Designing a nanobody against an archaeal ABM domain protein

The target is an ABM domain-containing protein from a Nitrososphaerota archaeon, possibly just one domain of it. Its site combines strand residues with neighbouring loops.

Target sequence: MSKIQVRAKMKIPFGMLAEYKKYVSEYINRIKEKDSGTLQFDWFISSDKTEVEILEVYASSEAALKHQEYLGELQGIIFKKFGVPYSLTIYGNPSPKLSENIKASKMNVKIFSFLQGLNTP

Starting nanobody (VHH): EVQLVESGGGLVRAGGSLRLSCAASLRTSNSRINQFGWFRQDPGKEREFVAAIDWSDGSTSYPDSVKGRFTISKDNARNAVYLQMNNLKPEDTAVYYCAVALRNYVTGLYYTYWGQGTQVTVSS

Predicted complex (target, then binder):
């Protein structure tokens, strides 16, 4: 089973950083509670505090699907309130089921397969 | 595309007032203005949030550094926003940037576009 890595980019609505951080904290707490297949979910902020990048690592395609199942409602609330990612990049070999979900989302997604690396993904 | 036209900068003595203006021309489909904002940047410093206004409900946001002195307002018909800056201090000297955030009402995407900036200089 190979890991799935995701890099997402989002804008932060003007003047809403404090409120945005409250939702991010809730999301992280939910992952800590029950989402063990999510190995990394880190939020990074730009120096002018106008956008974030999120680096996600899932143990497998199945772990990514379970993350969506468990966190999807809260993710939807965040996207409705603050907007959707303007850029989404996936690294790895998504399973057929995960690939179908990616296509169904109709988001602008780029997918890159592992080429070579220091460690096996 | 989006084009932003800023005006109203200049030189003013401490304690004085200035009013900045910014208007947006929209050439994008399925996108609507969600917010306007003002940011400022000193030479060698990070860009700082100054004011924002929600385009639909008019709610506003300010950092403590300008609250009570600066007021953002809008004109929906002209796709324009204004920043009334009162009781100006030398510390308010900066390049002020207008910013507009669009939201695509089909996809939910949130885009940010920036003006070229206008200089505000506050002399003691």
């Amino acid at each position: 089973m190979s890991k799935i890595q995701v890099r997402a980019k989002m804008k932060i609505p003007f003047g809403m950083l404090a409120e945005y951080k409250k939702y991010v904290s809730e999301y992280i707490n939910r992952i800590k509670e029950k989402d063990s297949g999510t190995l990394q979910f880190d939020w990074f902020i730009s120096s002018d505090k106008t956008e974030v990048e999120i680096l996600e690592v899932y143990a497998s395609s199945e772990a990514a699907l379970k993350h969506q199942e468990y966190l999807g409602e809260l993710q939807g609330i965040i996207f409705k309130k603050f907007g959707v990612p303007y850029s989404l990049t996936i690294y790895g070999n998504p399973s057929p089921k995960l690939s179908e979900n990616i296509k169904a989302s109709k988001m602008n997604v780029k997918i890159f397969s592992f080429l070579q690396g220091l460690n096996t993904p | 595309e989006v084009q932003l036209v800023e005006s109203g900068g200049g030189l003013v003595r401490a304690g004085g007032s200035l009013r900045l203006s910014c208007a947006a021309s929209l050439r994008t489909s399925n996108s609507r203005i969600n917010q306007f904002g003002w940011f400022r940047q000193d030479p060698g410093k990070e860009r700082e949030f100054v004011a924002a206004i929600d385009w639909s409900d008019g709610s506003t946001s300010y950092p403590d550094s300008v609250k009570g002195r600066f007021t953002i307002s809008k004109d929906n018909a002209r796709n324009a926003v204004y920043l009334q800056m009162n009781n100006l201090k030398p510390e308010d000297t900066a390049v002020y940037y207008c910013a507009v955030a669009l939201r695509n009402y089909v996809t939910g995407l949130y885009y940010t576009y920036w003006g070229q900036g206008t200089q505000v200089t506050v002399s003691s």

Every structure and binding outcome here comes from prediction, and nothing is measured. Numbering runs sequentially along each chain and follows no antibody scheme.

The target presents Lys11 and Tyr86 on strands, and Pro13, Phe14, Gly15, Asp48 and Thr50 in loops. In the starting complex, its Phe14 is surrounded by the binder's Gln35 in CDR1, Ala52 in CDR2, framework Phe39 and Phe49, and Ala99, Ala101 and Thr112 in CDR3. Each step mutates the working design, meaning the best so far, which at first is the starting nanobody.

We begin with Y110R. Owing to this mutation, the predicted complex weakens greatly. The binder's Tyr110, in CDR3, rests against target Lys11 and Pro13, whereas the arginine variant has no reliable placement. Trading an aromatic ring for a positive charge beside a lysine plausibly costs packing and adds repulsion.

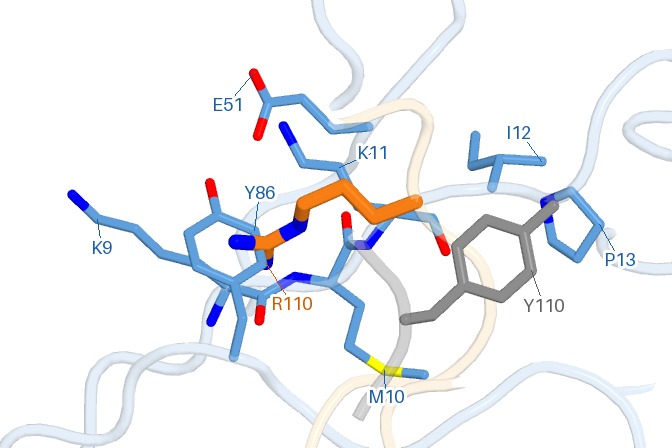
Y110R is overlaid on the earlier pose, with the old side chain gray, the new one orange, and target residues including Lys11 and Pro13 blue. Here and below, any dashes link polar atoms that lie close in one sampled model; the text counts only contacts that most of the models share.

S61V/G108L/L109I, placed in the working design, shifts predicted binding very unfavorably. Originally, binder Ser61 in CDR2 hydrogen-bonds to the backbone of target Gly15. In CDR3, Gly108 pairs backbone to backbone with target Val84, and Leu109 lies against target Val84 and Tyr86. The variant finds no convincing pose. Losing the hydroxyl or glycine's flexibility could matter, but the effects cannot be separated.

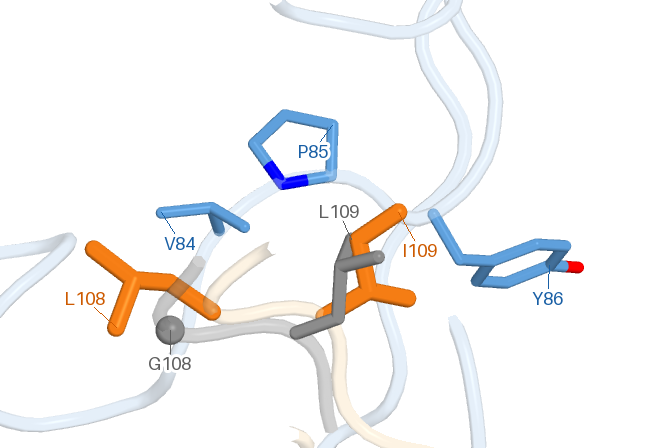
G108L and L109I are overlaid on the earlier pose beside target Val84, Pro85 and Tyr86.

If the binder receives F36D/S61K/G108K, it is expected to bind far less strongly. Its Phe36, in CDR1, only grazes target Phe14, so aspartate might disturb the nanobody's own packing more than any contact. Binder Ser61 and Gly108, both hydrogen-bonding residues, are again replaced, and no dependable pose emerges.

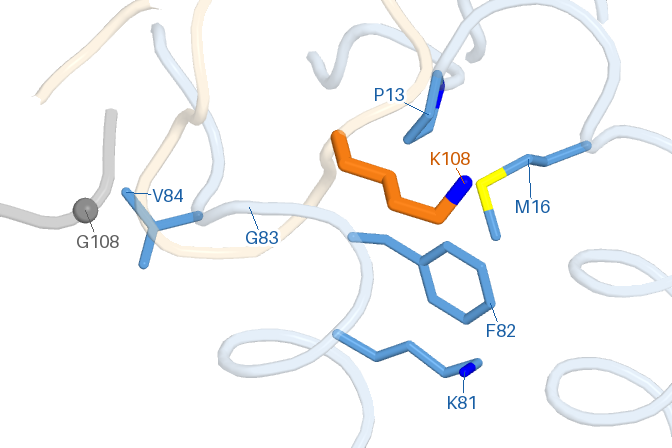
G108K is overlaid on the earlier pose near target Phe82, Gly83 and Val84.

Put simply, Q35R/A99Y/V100D makes the modelled binder stick much less tightly. Binder Gln35 touches target Pro13 and Phe14 and hydrogen-bonds to the latter's backbone. In CDR3, Ala99 meets the same phenylalanine and Val100 brushes it. Larger side chains may crowd this pocket, although the variant's placement is too uncertain to tell.

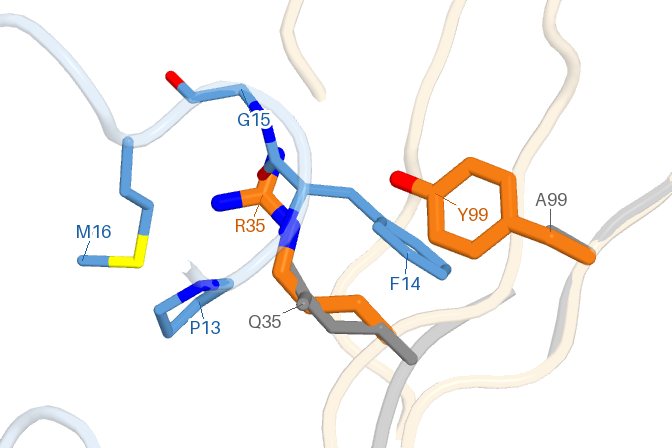
Q35R and A99Y are overlaid on the earlier pose around target Pro13 and Phe14.

Relative to the working design, Q35F/A101D/L109P gives a far poorer predicted binder. Phenylalanine cannot make the side-chain hydrogen bond of binder Gln35, aspartate replaces an alanine touching target Phe14, and proline constrains CDR3 where leucine meets target Val84 and Tyr86. The new contacts are uncertain, and no single mutation can take the blame.

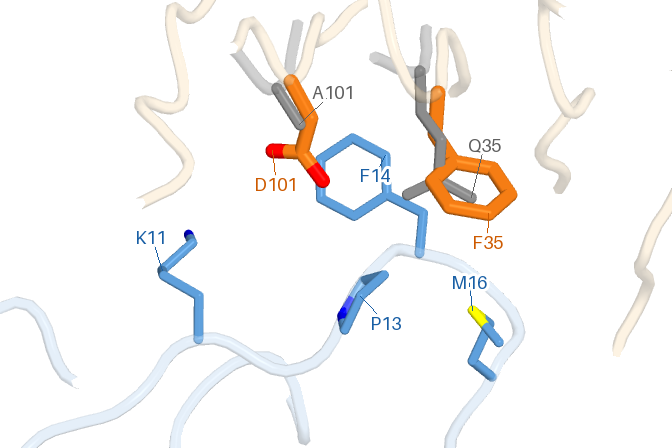
Q35F and A101D appear with target Lys11, Pro13 and Phe14.

What Q35Y/V100M/L109V does to computed binding is reduce it sharply. The binder gains bulk at two positions near target Phe14, while the side chain reaching target Val84 and Tyr86 shortens. No trustworthy pose results. Binder Gln35 is a recurring suspect, though these combinations do not isolate it.

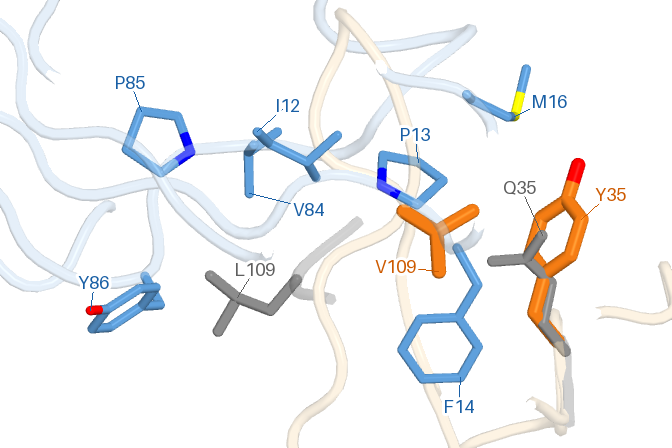
L109V and Q35Y are overlaid on the earlier pose with target Phe14, Val84 and Tyr86.

Owing to R103K/Y110F/T112N, the modelled complex weakens. In CDR3, Arg103 hydrogen-bonds to the backbone of target Phe79 and Lys80, whereas lysine holds no lasting contact. Binder Phe110 keeps target Lys11 but exchanges Pro13 for Gly83. Binder Asn112 merely skims target Lys11, Phe14 and Thr50, where threonine sits against Phe14. Together these changes suggest a looser CDR3.

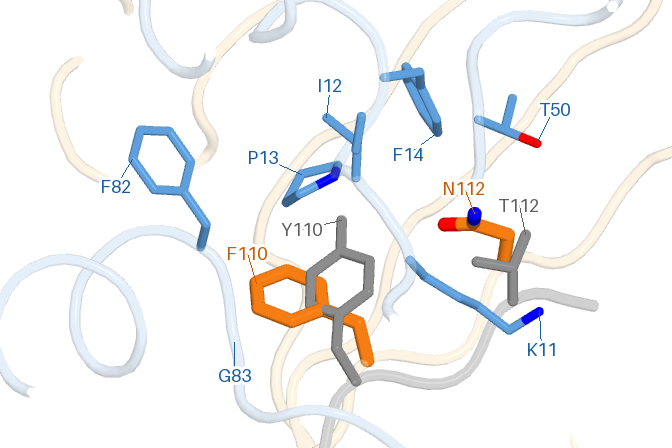
Y110F and T112N appear with target Lys11, Phe14, Thr50 and Gly83.

In plain terms, R103Q alone is predicted to make the binder stick much less tightly. It removes the arginine that bonds to target Phe79 and Lys80, and the pose becomes unreliable. Yet the previous step loses those bonds with a milder penalty, so the contacts do not fully explain this result.

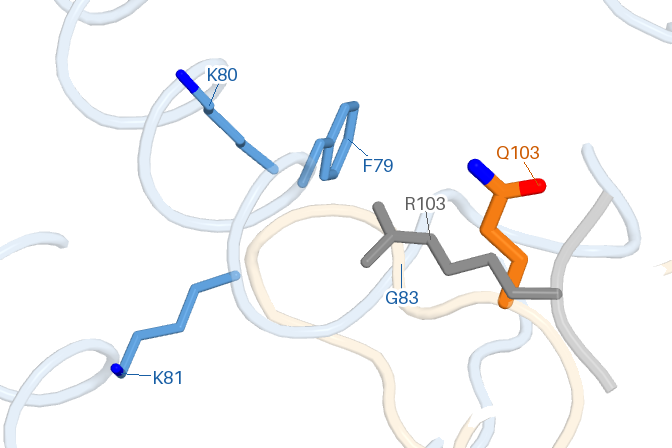
R103Q is overlaid on the earlier pose beside target Phe79 and Lys80.

Compared with the working design, A52T/R103K/Y110S is computed to be a much poorer binder. Threonine adds a branch beside target Phe14, lysine replaces the backbone-binding arginine, and serine removes the ring covering target Lys11 and Pro13. Crowding and lost packing may both contribute, but there is no credible pose to check.

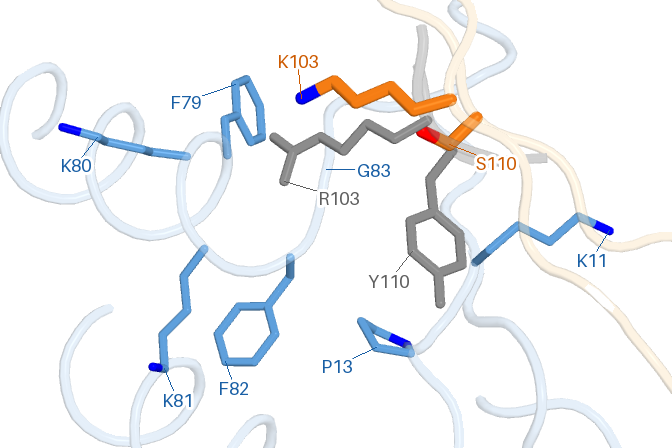
Y110S and R103K are overlaid on the earlier pose with target Lys11, Pro13, Phe79 and Lys80.

The effect of T112V on predicted binding is to reduce it greatly. Binder Thr112 lies against target Phe14, and the valine variant cannot be placed with confidence. The two side chains have nearly the same shape, which suggests that the hydroxyl matters, although it shows no hydrogen bond to the target.

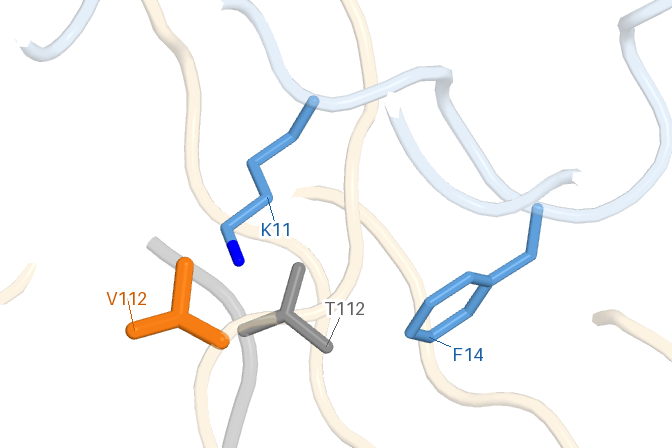
T112V is overlaid on the earlier pose near target Lys11 and Phe14.

With A52R, the computed complex weakens severely. Binder Ala52 offers just a methyl group to target Phe14. A long, charged arginine probably cannot fit there, consistent with the lack of a settled pose.

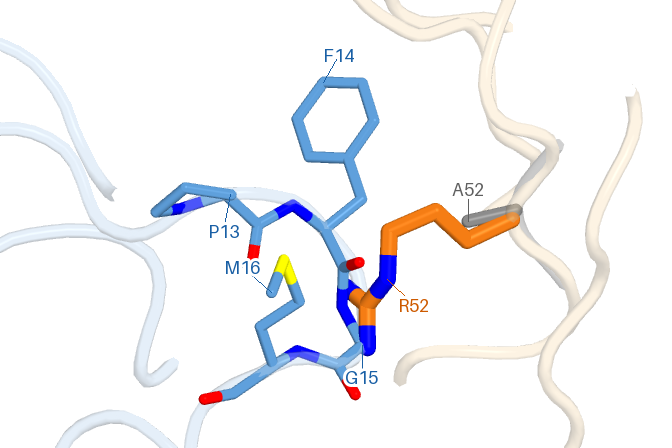
A52R is overlaid on the earlier pose beside target Phe14 and Gly15.

A101D/R103L/L109T, introduced into the working design, shifts predicted binding favorably. Binder Asp101 keeps the contact with target Phe14 and adds packing and a salt bridge with target Lys11. Binder Leu103 gives up arginine's hydrogen bonds and has no steady partner, while Thr109 loses target Val84 and only brushes Tyr86. Elsewhere, binder Thr112 gains target Thr50, and binder Gln35 loses target Pro13.

The salt bridge is a plausible source of the gain, though three mutations arrive together. Notice that A101D also belongs to the unfavorable Q35F/A101D/L109P set, so a combination's result need not apply to each member. All three new mutations are carried forward.

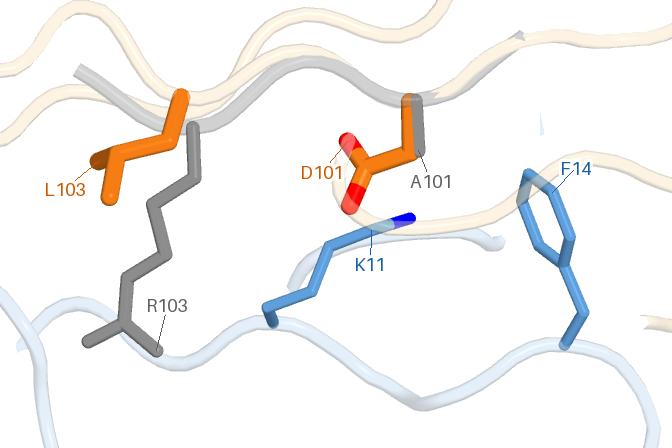
A101D and R103L appear with target Lys11 and Phe14, the old binder overlaid on the new pose.

If this binder takes G37N, it is expected to bind much less strongly. Its Gly37, in CDR1, lightly touches target Phe14. The variant has no well-defined placement, perhaps because the pocket needs the space that glycine leaves empty.

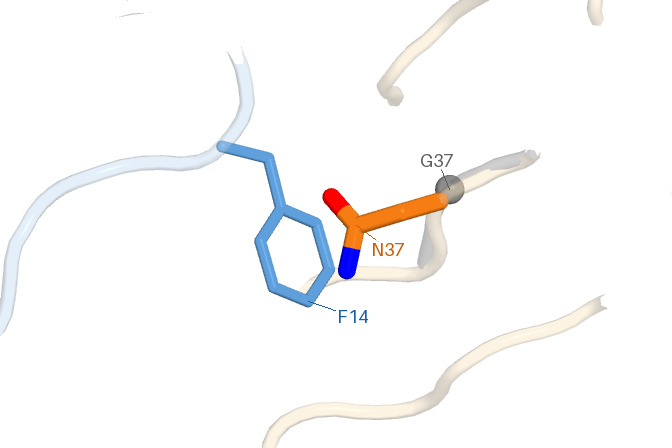
G37N is overlaid on the earlier pose beside target Phe14.

Simply put, Q35N makes the modelled binder hold far less tightly. Binder Gln35 still contacts target Phe14 and hydrogen-bonds to its backbone, whereas the variant's pose is uncertain. Asparagine keeps the amide but is one methylene shorter, so reach seems to matter.

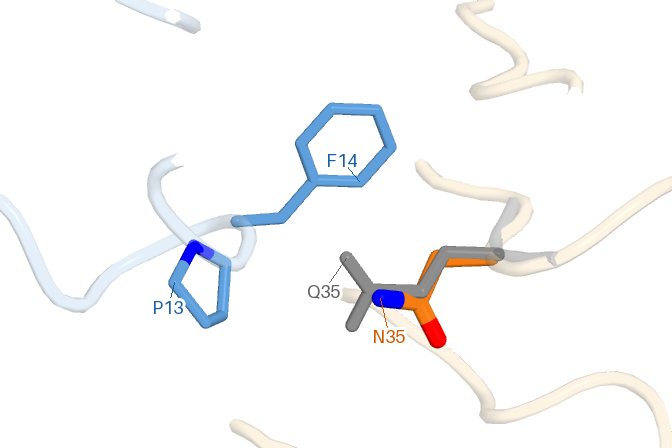
Q35N is overlaid on the earlier pose with target Pro13 and Phe14.

Relative to the working design, Y111K makes a better predicted binder. Tyr111, in CDR3, has no persistent target contact, while lysine just reaches Glu51 on a target strand. Binder Thr109 also settles against target Tyr86. Attraction between opposite charges may help, though no salt bridge appears. Y111K joins the working design.

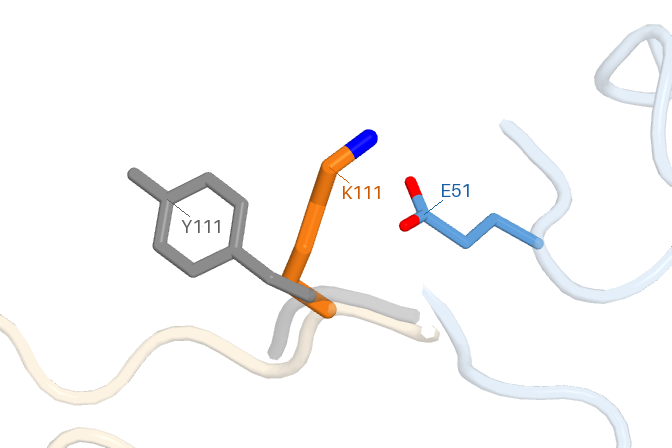
Y111K appears with target Glu51.

What D101Q does to computed binding is reduce it steeply. Binder Asp101 touches target Phe14 and forms a salt bridge with target Lys11, while the longer, neutral glutamine yields no reliable pose. This single mutation supports the inference that the charge pair matters.

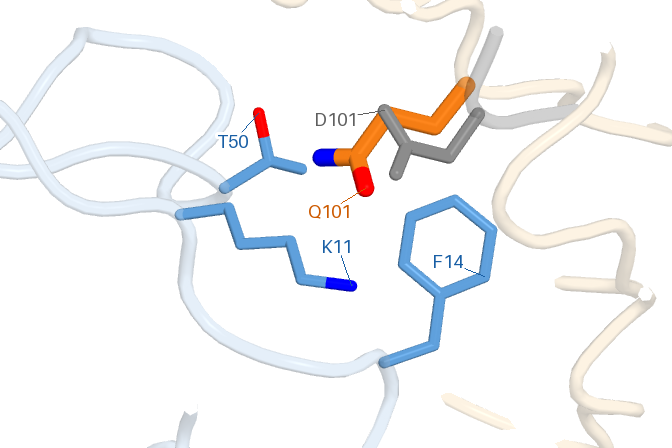
D101Q appears with target Lys11, Phe14 and Thr50.

Owing to F36M/A52L/T112L, the predicted complex weakens greatly. All three binder positions border target Phe14, position 36 only marginally, and Thr112 also meets target Thr50. The leucines may overfill this region, but the placement is doubtful and the causes remain entangled.

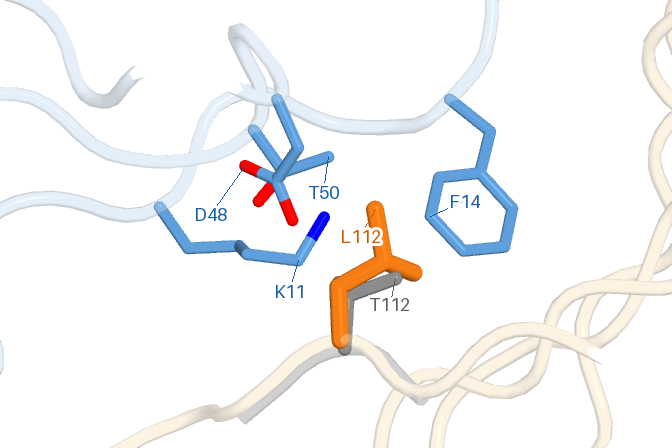
T112L is overlaid on the earlier pose near target Phe14, Asp48 and Thr50.

Q35N, placed in the working design that now carries Y111K, shifts predicted binding very unfavorably. Here binder Gln35 contacts target Pro13 as well as Phe14 and retains its hydrogen bond. Asparagine again gives no convincing pose, reinforcing the argument about reach.

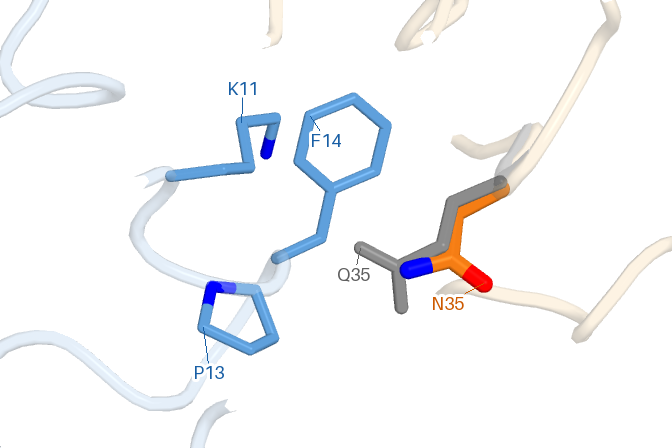
Q35N is overlaid on the earlier pose with target Lys11, Pro13 and Phe14.

The best design overall carries A101D/R103L/L109T/Y111K. It is predicted to bind far better than the start, with moderate confidence in the modelled interface.

Final sequence: EVQLVESGGGLVRAGGSLRLSCAASLRTSNSRINQFGWFRQDPGKEREFVAAIDWSDGSTSYPDSVKGRFTISKDNARNAVYLQMNNLKPEDTAVYYCAVDLLNYVTGTYKTYWGQGTQVTVSS

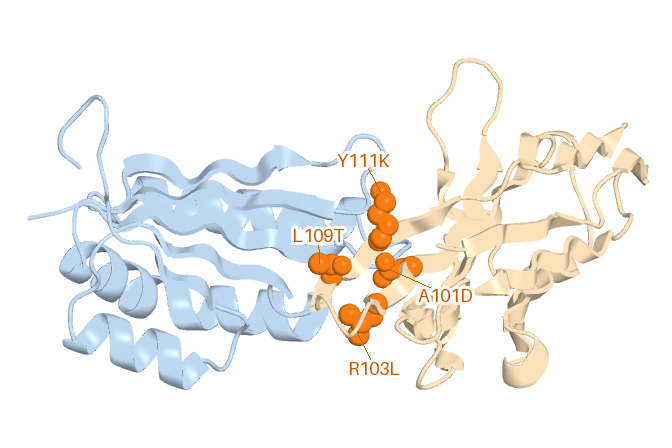
The whole final complex shows the target pale blue and the binder pale orange, with the A101D/R103L/L109T/Y111K side chains as orange spheres.

Above all, the predictions favor a close-fitting pocket for target Phe14. The binder builds it from aromatic Phe39 and Phe49, small Gly37, Ala52 and Ala99, threonine at 112, and a glutamine at 35 long enough to reach the target backbone.

Around that pocket, they favor complementary charges: binder Asp101 with target Lys11, framework Glu46 in a salt bridge with target Lys49, and, more tentatively, binder Lys111 near target Glu51. The binder's aromatic Tyr110 covers target Lys11 and Tyr86, its Thr109 also meets that tyrosine, and framework Trp114 hydrogen-bonds to target Asp48.

In the binder, the predictions argue against enlarging positions 37 or 52, shortening Gln35, exchanging Asp101 for a neutral amide, putting arginine at 110, or replacing Thr112 with a purely hydrophobic side chain.